# Designing an antibody Fv against CutA

This site on the bacterial divalent-cation tolerance protein CutA combines a helix, the loop that follows it and nearby strands. A binder has to fit a surface where small nonpolar groups lie among charges and aromatic rings, and make up for the water it strips from any polar group. All structures here are computed, and the outcomes are judged from those models rather than measured.

Target sequence: MALLVYMTAASADEAESIAGDLVENRLAACVNIMAPIRSVYSWKGELCRSEEIPFIAKTDDDRFEALAARVRALHSYETPCIVALPVARGDADFLAWITESTHPEE

Starting Fv: VH: EVQLVQSGAEVKKPGASVKVSCKASGYTSDDDFIHWVRQAPGQGLEWIGGIHEEYNVPIYRRKFQGRVTMTADTSTSTVYMELSSLRSEDTAVYYCARDEKRYFAYWGQGTLVTVSS VL: DVQVTQSPSSLSASVGDRVTITCRSSQSFDDPRARKKLSWYLHKPGKAPQLLIYEVDKLASGVPDRFSGSGSGTDFTLTISSLQPEDFATYYCMQQLGMPYTFGQGTKVEIK

Structure prediction before any mutation:
């Protein structure tokens, strides 16, 4: 089963560094890095507002825990956003490519 | 209490590989990376990489990418670091350290690796 | 990669002196969501490194209170308020904001 893993980063440089690492290590087939967003959140009792860069990894379900562990290691945030959305349906060739790209050949 | 016990000293020729082990005991925790740090003679401390024991996910410093392999055996609580294509500059004391929520309170005793022709 | 640079590279001091070592990071630690993970280590020849300070300013277990850490943003300081004979060693800061982790180049504290 394919997943879209939604993540955010403090900067485009951080998002690009994590994205490249995930693809190079076959933990994601690809990663989309999106335009900046405004985030509103509570942190240690204070209302905060920041700019973040969302990015989405495309991977297989059995890769999620390894992907999440690696993102936590690379990420500057104490508690980074790493959430998976299951792909209910997709183009067969594209879904096959995700599996091929995130598993050893054979 | 945590103890990290490393394998013994190694002498290798240039071009060879070395595999150093680090066995953890005394404490079990979800704080999950074991890291490797070295000090060459006359040099400072240098972080080589770390490996997440449960998910077996290594992260290496770019300088070592392609020459280092870290693996974990959770059944024996042992982590291994293998460094290939050894050069004389790889002569160093190699330490493992346990990541305690992003600081190293527990270190192995060190393993001297000597690379000489 | 986040880099850290120490100053000075070495210093000479006498027992009882106040010693200050600085560490500058290439990336700021001020973001509210960022980990505040900068550590200081002591290293003597033939021994494993020893944690002194974690999370910028927290004293590690068993470390005397003459050691203290401070700093924010990109600039961090280790202070030894009254140097003791056992404090002659090499000191390292380490950024652990995110992997790859990096050490400073070290500061050797020598007896004057």
């Amino acid at each position: 089963m394919a997943l879209l893993v939604y993540m955010t980063a403090a900067s485009a440089d951080e998002a690009e560094s994590i994205a490249g690492d995930l693809v190079e290590n076959r933990l994601a087939a690809c990663v989309n890095i999106m335009a900046p967003i405004r985030s509103v959140y509570s942190w240690k009792g204070e209302l905060c507002r920041s700019e973040e860069i969302p990015f989405i990894a495309k991977t297989d379900d059995d890769r999620f825990e390894a992907l999440a562990a690696r993102v936590r290691a690379l990420h500057s945030y104490e508690t980074p956003c790493i959430v998976a959305l299951p792909v209910a349906r997709g183009d067969a060739d594209f879904l096959a490519w995700i599996t091929e790209s995130t598993h050893p050949e054979e | 209490e945590v103890q990290l016990v490393q394998s013994g000293a190694e002498v290798k020729k240039p071009g060879a590989s070395v595999k150093v082990s680090c066995k953890a005991s005394g404490y079990t925790s979800d704080d999950d990376f074991i890291h490797w740090v070295r000090q060459a003679p006359g040099q400072g401390l240098e972080w080589i990489g770390g490996i997440h024991e449960e998910y077996n996910v290594p992260i290496y410093r770019r300088k070592f990418q392609g020459r280092v392999t870290m693996t974990a055996d959770t059944s024996t609580s042992t982590v291994y670091m293998e460094l290939s294509s050894l050069r004389s500059e790889d002569t160093a004391v190699y330490y493992c350290a346990r990541d305690e929520k992003r600081y190293f309170a527990y270190w192995g005793q060190g393993t001297l690796v000597t690379v000489s022709s | 990669d986040v880099q850290v640079t120490q100053s000075p590279s070495s210093l000479s001091a006498s027992v009882g002196d106040r010693v200050t070592i600085t560490c500058r990071s290439s990336q700021s630690f001020d973001d509210p969501r960022a980990r505040k993970k900068l550590s200081w280590y002591l290293h003597k020849p033939g021994k494993a490194p020893q944690l002194l300070i974690y999370e910028v300013d927290k004293l590690a277990s068993g470390v005397p209170d003459r050691f203290s850490g401070s700093g924010s943003g990109t600039d961090f300081t280790l202070t030894i308020s009254s140097l003791q004979p056992e404090d002659f060693a090499t000191y390292y800061c380490m950024q652990q904001l995110g992997m790859p982790y990096t050490f400073g180049q070290g500061t050797k504290v020598e007896i004057k």

Binder residues carry the prefix H: (heavy chain) or L: (light chain), and target residues have none. Numbering runs sequentially along each chain, without an antibody numbering scheme. Each mutant is made from the running best and compared with it.

## Light-chain loops and the CDR-H2 backbone

Changing G to K at position L:98, in CDR-L3, is predicted to be advantageous. Glycine only grazes A73, L74 and H75. Lysine lies against L74, H75 and S76 and forms a salt bridge with E14, which probably outweighs the loss of a hydrogen bond from H:R102 to the A73 backbone. This mutant becomes the running best.

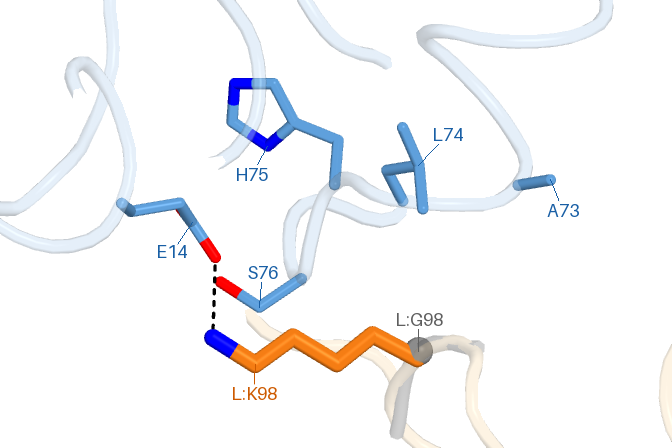
G to K at position L:98 beside E14, L74, H75 and S76, with the old side chain gray, the new one orange and target residues blue. Each close-up shows one of several predicted models, with close polar atoms joined by dashes; some don't hold up in repeat predictions, and the text doesn't count them.

Pairing D to L at position L:31 with R to M at position L:33, both in CDR-L1, has a negative predicted effect. Position L:31 makes little contact either way. Methionine keeps the packing on Y41 and Y77 and adds W43, but gives up arginine's side-chain hydrogen bonds and its salt bridge with E52. Either change could be responsible, and neither is kept.

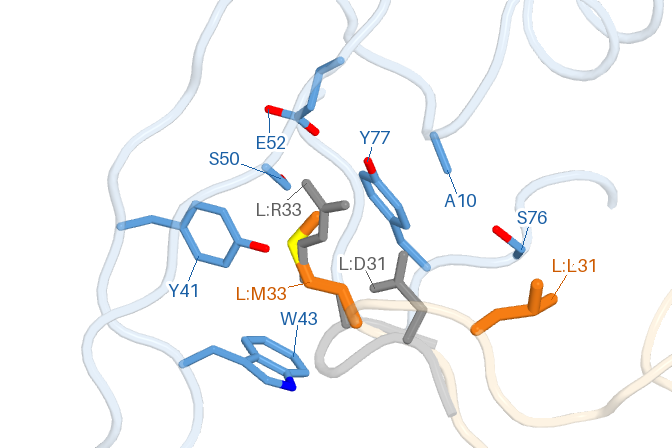
D to L at position L:31 and R to M at position L:33, with A10, Y41, W43, E52 and Y77.

For P to I at position H:58, in CDR-H2, the predicted effect is positive. Both residues hydrogen bond to R70 through their backbone, and neighbouring residues lose some packing, so the contacts do not explain the gain. Removing proline's ring may let the backbone settle more comfortably. The change is carried forward.

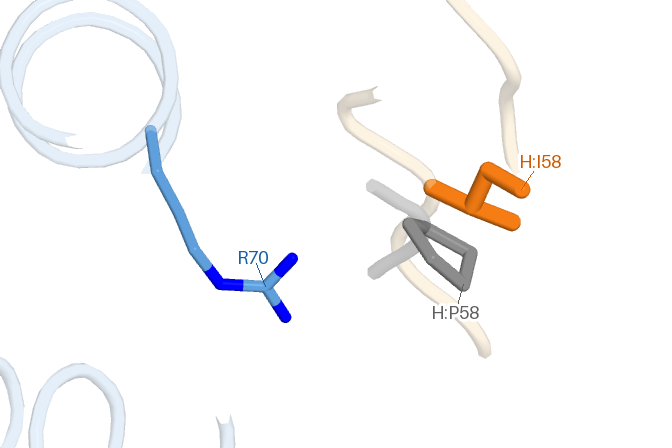
P to I at position H:58, next to R70.

Together, D to E at position L:31 and P to L at position L:32 are predicted to be tolerated, with no net gain. In CDR-L1, the longer glutamate reaches A10, while leucine keeps proline's contact with C48 and adds Y41. Hydrogen bonds from the L:32 backbone to W43 and from L:R33 to Y41 disappear, so gains and losses may cancel. The running best is unchanged.

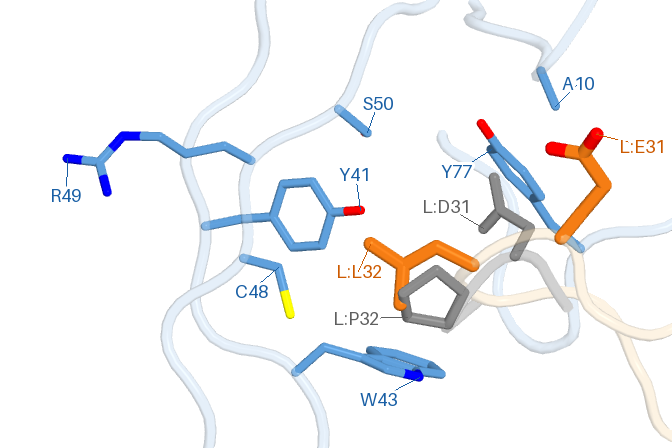
D to E at position L:31 and P to L at position L:32, with A10, Y41, W43 and C48.

## The helix end and the neighbouring aromatic patch

The mutant with I to D at position H:58 and R to V at position L:35 is predicted to be strongly damaging. In CDR-L1, L:R35 hydrogen bonds to the backbone of R72, H75 and Y77, where the target helix runs into a loop, and its own backbone bonds to that of S76. Valine retains only packing on E78. Aspartate preserves the backbone bond to R70, making valine the likelier cause, though neither is tested alone. Both are dropped.

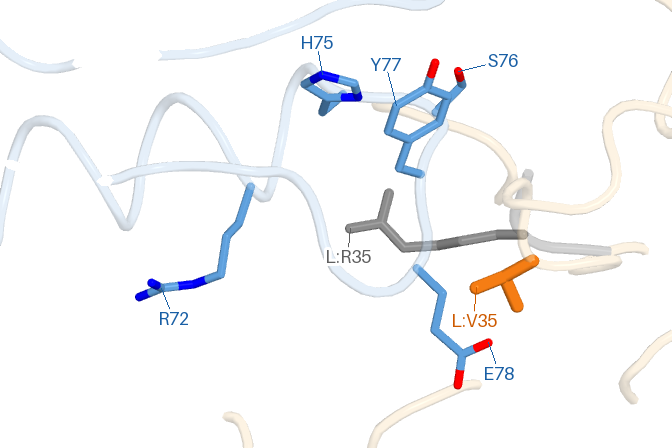
R to V at position L:35, with R72 and H75 through E78.

On its own, R to S at position L:35 is predicted to be damaging. Serine holds the backbone bond with S76 but loses the bonds to R72, H75 and Y77 and the packing on Y77 and E78. A helix end exposes carbonyl oxygens, which suit a long, positively charged donor, and serine is probably too short to reach them. Arginine stays.

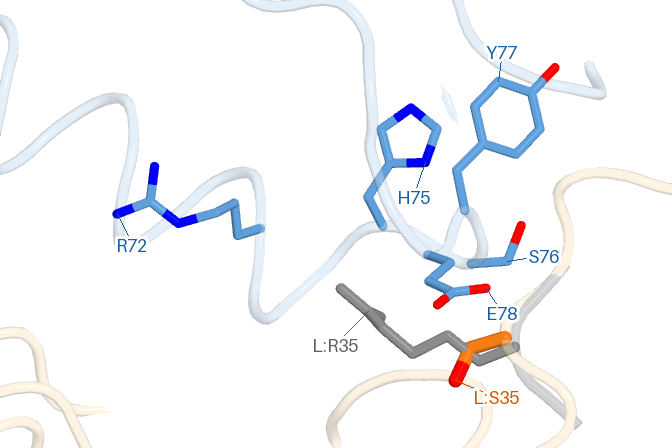
R to S at position L:35, with R72, H75, S76, Y77 and E78.

Changing R to K at position H:102, in CDR-H3, has a negative predicted effect. Arginine donates a hydrogen bond to the R72 backbone, whereas lysine finds no lasting contact. Since the charge is the same, the reach and shape of arginine's flat guanidinium group appear to matter. The change is not kept.

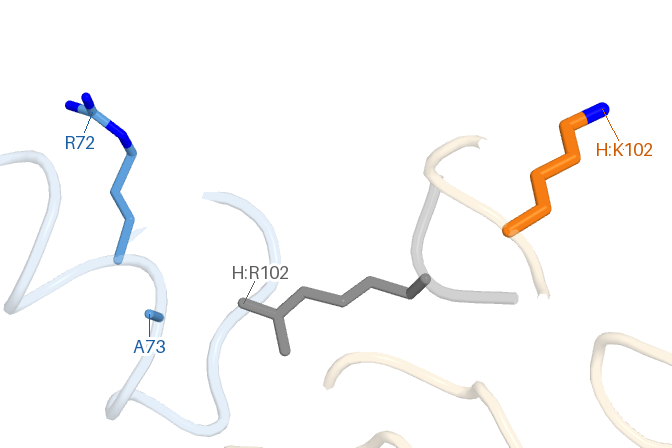
R to K at position H:102, near R72 and A73.

The single change R to M at position L:33 is predicted to be tolerated, leaving the design about level. The E52 salt bridge and the hydrogen bonds to Y41 and Y77 go, while packing on Y41, W43 and Y77 and the backbone bond with E78 remain. Those retained contacts may be enough. This also casts suspicion on leucine at L:31 in the earlier pair, although the background now differs at H:58. The running best keeps arginine.

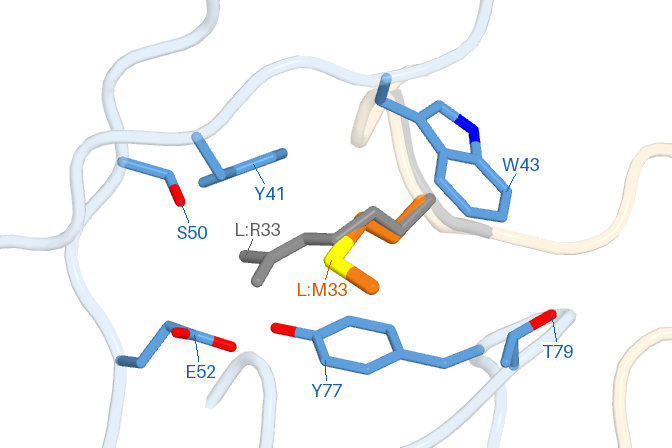
R to M at position L:33, among Y41, W43, E52 and Y77.

Combining R to F at position L:33 with R to Q at position L:35 is predicted to be damaging. Phenylalanine rests against Y41, E52 and Y77 without arginine's polar side-chain contacts. Glutamine still bonds to the backbone of S76 and Y77 but no longer reaches R72 or H75. That shortfall fits the serine result, though phenylalanine may contribute. The pair is set aside.

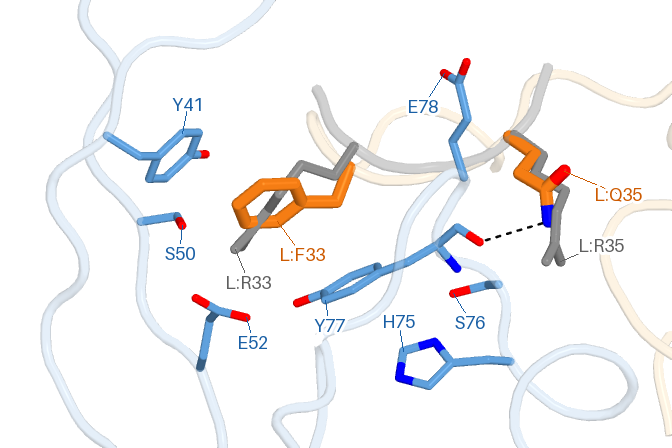
R to F at position L:33 and R to Q at position L:35, with Y41, E52 and H75 through E78.

With R to Y at position H:102 and R to H at position L:33, the predicted effect is strongly negative. Tyrosine loses the bond to R72 and makes no stable contact in its place. Histidine stays against Y41 and Y77 but loses its hydrogen bonds to them, along with contact to W43 and E52. The earlier single changes point toward H:102, without showing how the cost is shared. Both arginines remain.

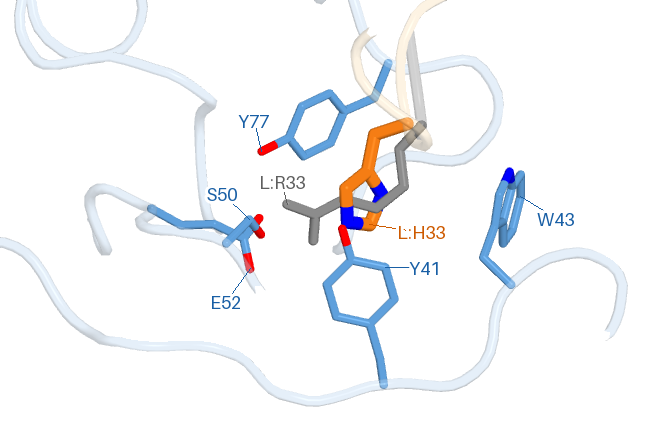
R to H at position L:33, with Y41, W43, E52 and Y77.

## The light chain around S76 and A73

Making A to V at position L:34, in CDR-L1, along with L to I at position L:97, in CDR-L3, is predicted to be advantageous. Valine, like alanine, only brushes S76 and Y77, and isoleucine sits against S76 as leucine does. Nearby, packing on W43 passes from L:R33 to L:P32. The contacts offer no clear explanation, though the beta-branched side chains might steady the loops. Both changes enter the running best.

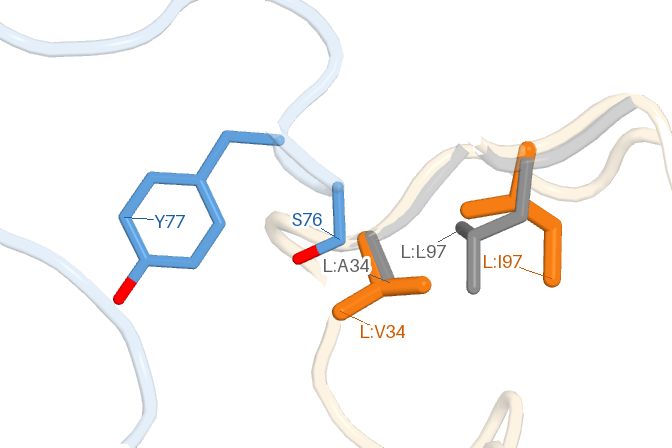
A to V at position L:34 and L to I at position L:97, beside S76 and Y77.

The predicted effect of Q to N at position L:27, in CDR-L1, is neutral. Glutamine makes only a glancing contact with S76, and the shorter asparagine has no persistent contact, which suggests a peripheral position. The running best stays as it is.

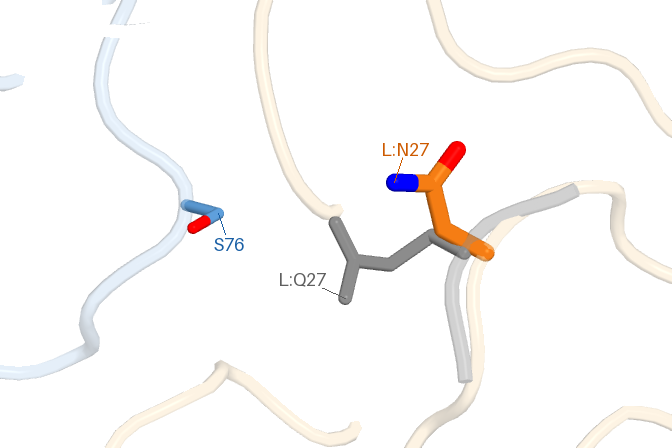
Q to N at position L:27, near S76.

Changing M to V at position L:99, in CDR-L3, is predicted to be strongly damaging. Methionine lies against A73, and their backbones share a hydrogen bond. Valine loses both interactions and touches L74 instead, while L:K98 loses its E14 salt bridge and its packing on L74 and H75. Branching close to the backbone may displace this stretch of the loop. Methionine is retained.

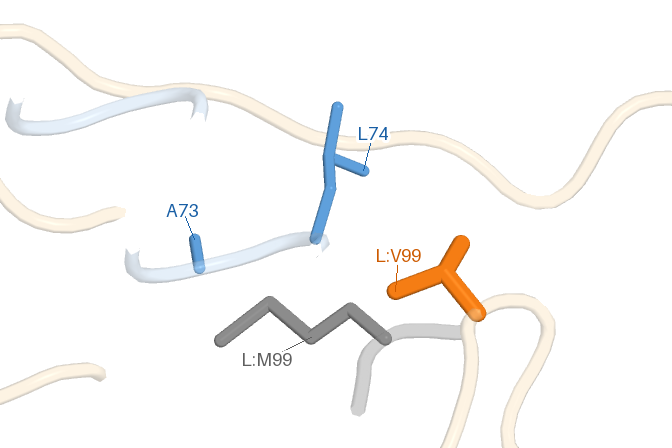
M to V at position L:99, with A73 and L74.

## The helix face and its flanks

The combination of D to T at position H:30, in CDR-H1, and H to L at position H:52, in CDR-H2, has a positive predicted effect. Neither original residue contacts the target consistently, nor does threonine, and leucine only skims A69. Direct contacts therefore explain little. A less polar surface near the helix or altered loop shape could help, but neither change can be credited alone. Both are carried forward.

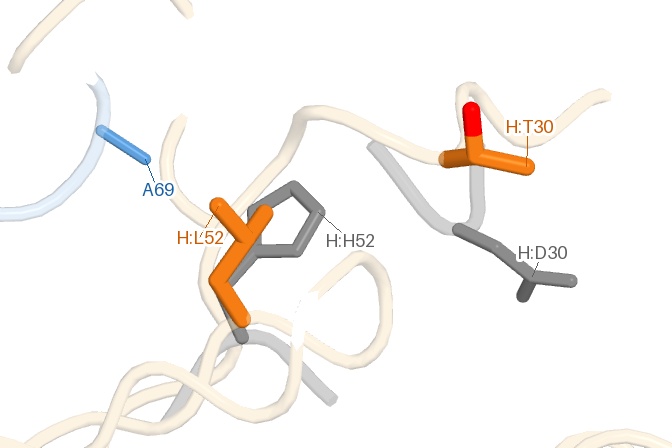
D to T at position H:30 and H to L at position H:52, with A69.

The mutant carrying Y to F at position H:55, in CDR-H2, and K to L at position L:98 is predicted to be damaging. Phenylalanine keeps tyrosine's packing on E65 and A66 and adds A69. Leucine touches E14 and S76 but cannot form a salt bridge, and neighbouring L:M99 loses its hold on A73. The CDR-L3 losses seem the likelier cause. Neither change is adopted.

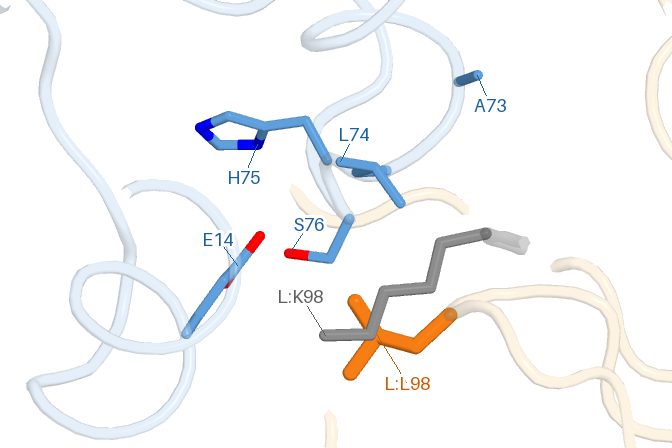
K to L at position L:98, with E14 and A73 through S76.

For V to Y at position H:57, in CDR-H2, plus R to D at position H:102, the predicted effect is strongly negative. Tyrosine lies on A69 where valine lies on R70, and H:F33 loses contact with A73. Aspartate gives up the R72 backbone bond and puts a negative charge near E78. Charge repulsion and the bulkier ring could both contribute, and the mutant is discarded.

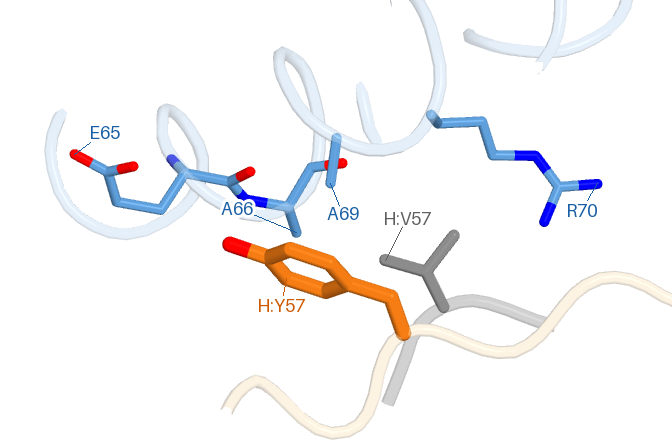
V to Y at position H:57, with E65, A66, A69 and R70.

Changing R to W at position L:35 is predicted to be damaging. Tryptophan preserves the S76 backbone bond and contact with E78, but lacks the hydrogen bonds to R72, H75 and Y77. Bulk apparently cannot replace arginine's arrangement of donors, and the running best is unchanged.

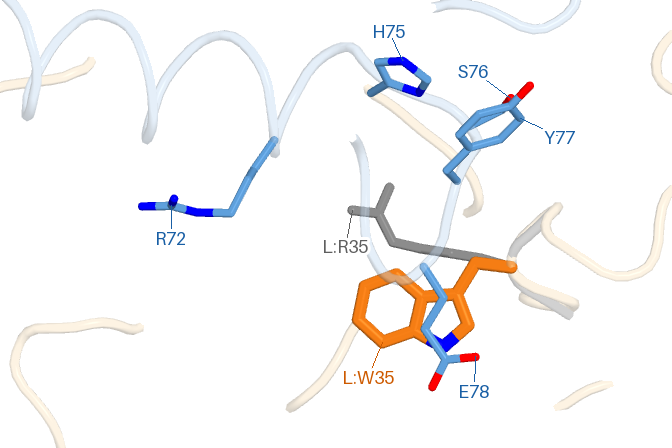
R to W at position L:35, with R72 and H75 through E78.

Joining Y to N at position H:55 with I to W at position H:59, both in CDR-H2, has a strongly negative predicted effect. Asparagine leaves E65 and A66 for A69. Tryptophan extends isoleucine's L74 contact to R70 and A73, while H:V57 and H:F33 lose their respective contacts with those residues. The large ring may crowd its neighbours, and losing tyrosine may add to the cost. Neither change is kept.

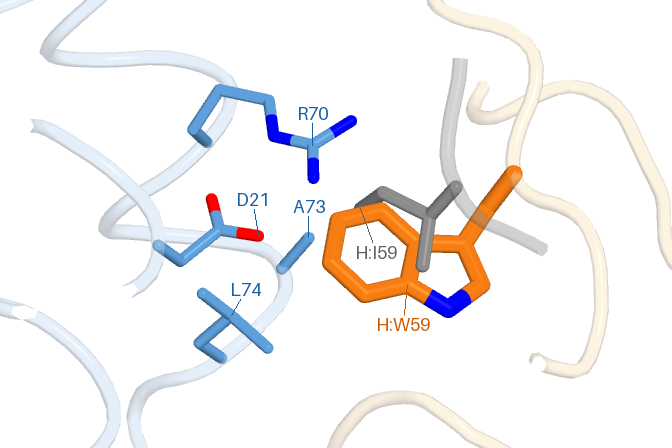
I to W at position H:59, with R70, A73 and L74.

## The whole interface

The overall best design carries H:T30, H:L52, H:I58, L:V34, L:I97 and L:K98. Their combined predicted effect relative to the start is strongly positive, and the interface is modelled with confidence.

Final Fv: VH: EVQLVQSGAEVKKPGASVKVSCKASGYTSTDDFIHWVRQAPGQGLEWIGGILEEYNVIIYRRKFQGRVTMTADTSTSTVYMELSSLRSEDTAVYYCARDEKRYFAYWGQGTLVTVSS VL: DVQVTQSPSSLSASVGDRVTITCRSSQSFDDPRVRKKLSWYLHKPGKAPQLLIYEVDKLASGVPDRFSGSGSGTDFTLTISSLQPEDFATYYCMQQIKMPYTFGQGTKVEIK

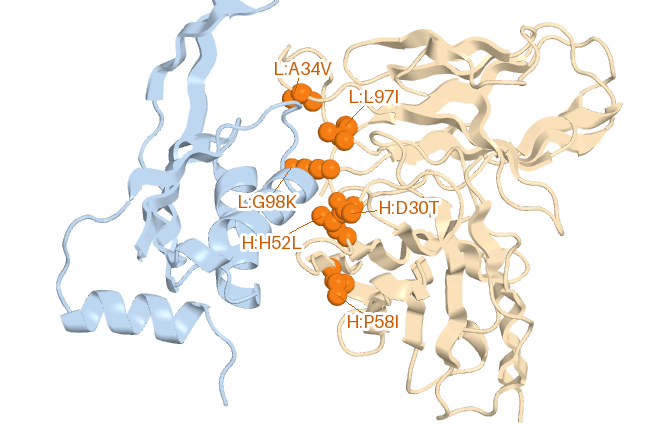
The final complex, with the target pale blue, the binder pale orange and side chains that differ from the start as orange spheres.

The predictions favor hydrogen-bond donors aimed at the target backbone where the helix ends. Arginine serves this role at L:35 and H:102, and every mutant replacing either fares worse, even with lysine at H:102. In CDR-L3, they favor lysine at L:98, reaching E14, and methionine at L:99, lying against A73. At L:33, a long, flexible side chain suits the aromatic patch, and the E52 salt bridge appears optional.

Along the helix face, the favored design keeps aromatic residues at H:33 and H:55 and compact hydrophobic ones at H:57 and H:59. Isoleucine is preferred to proline at H:58. The changes at H:30 and H:52, and at L:34 and L:97, are supported only as pairs.

The predictions argue against shorter or aromatic replacements for the backbone-binding arginines, and against valine at L:99. With less certainty, because the evidence comes from paired changes, they also disfavor leucine at L:31 or L:98, negative charge near E78, and large rings at H:57 or H:59.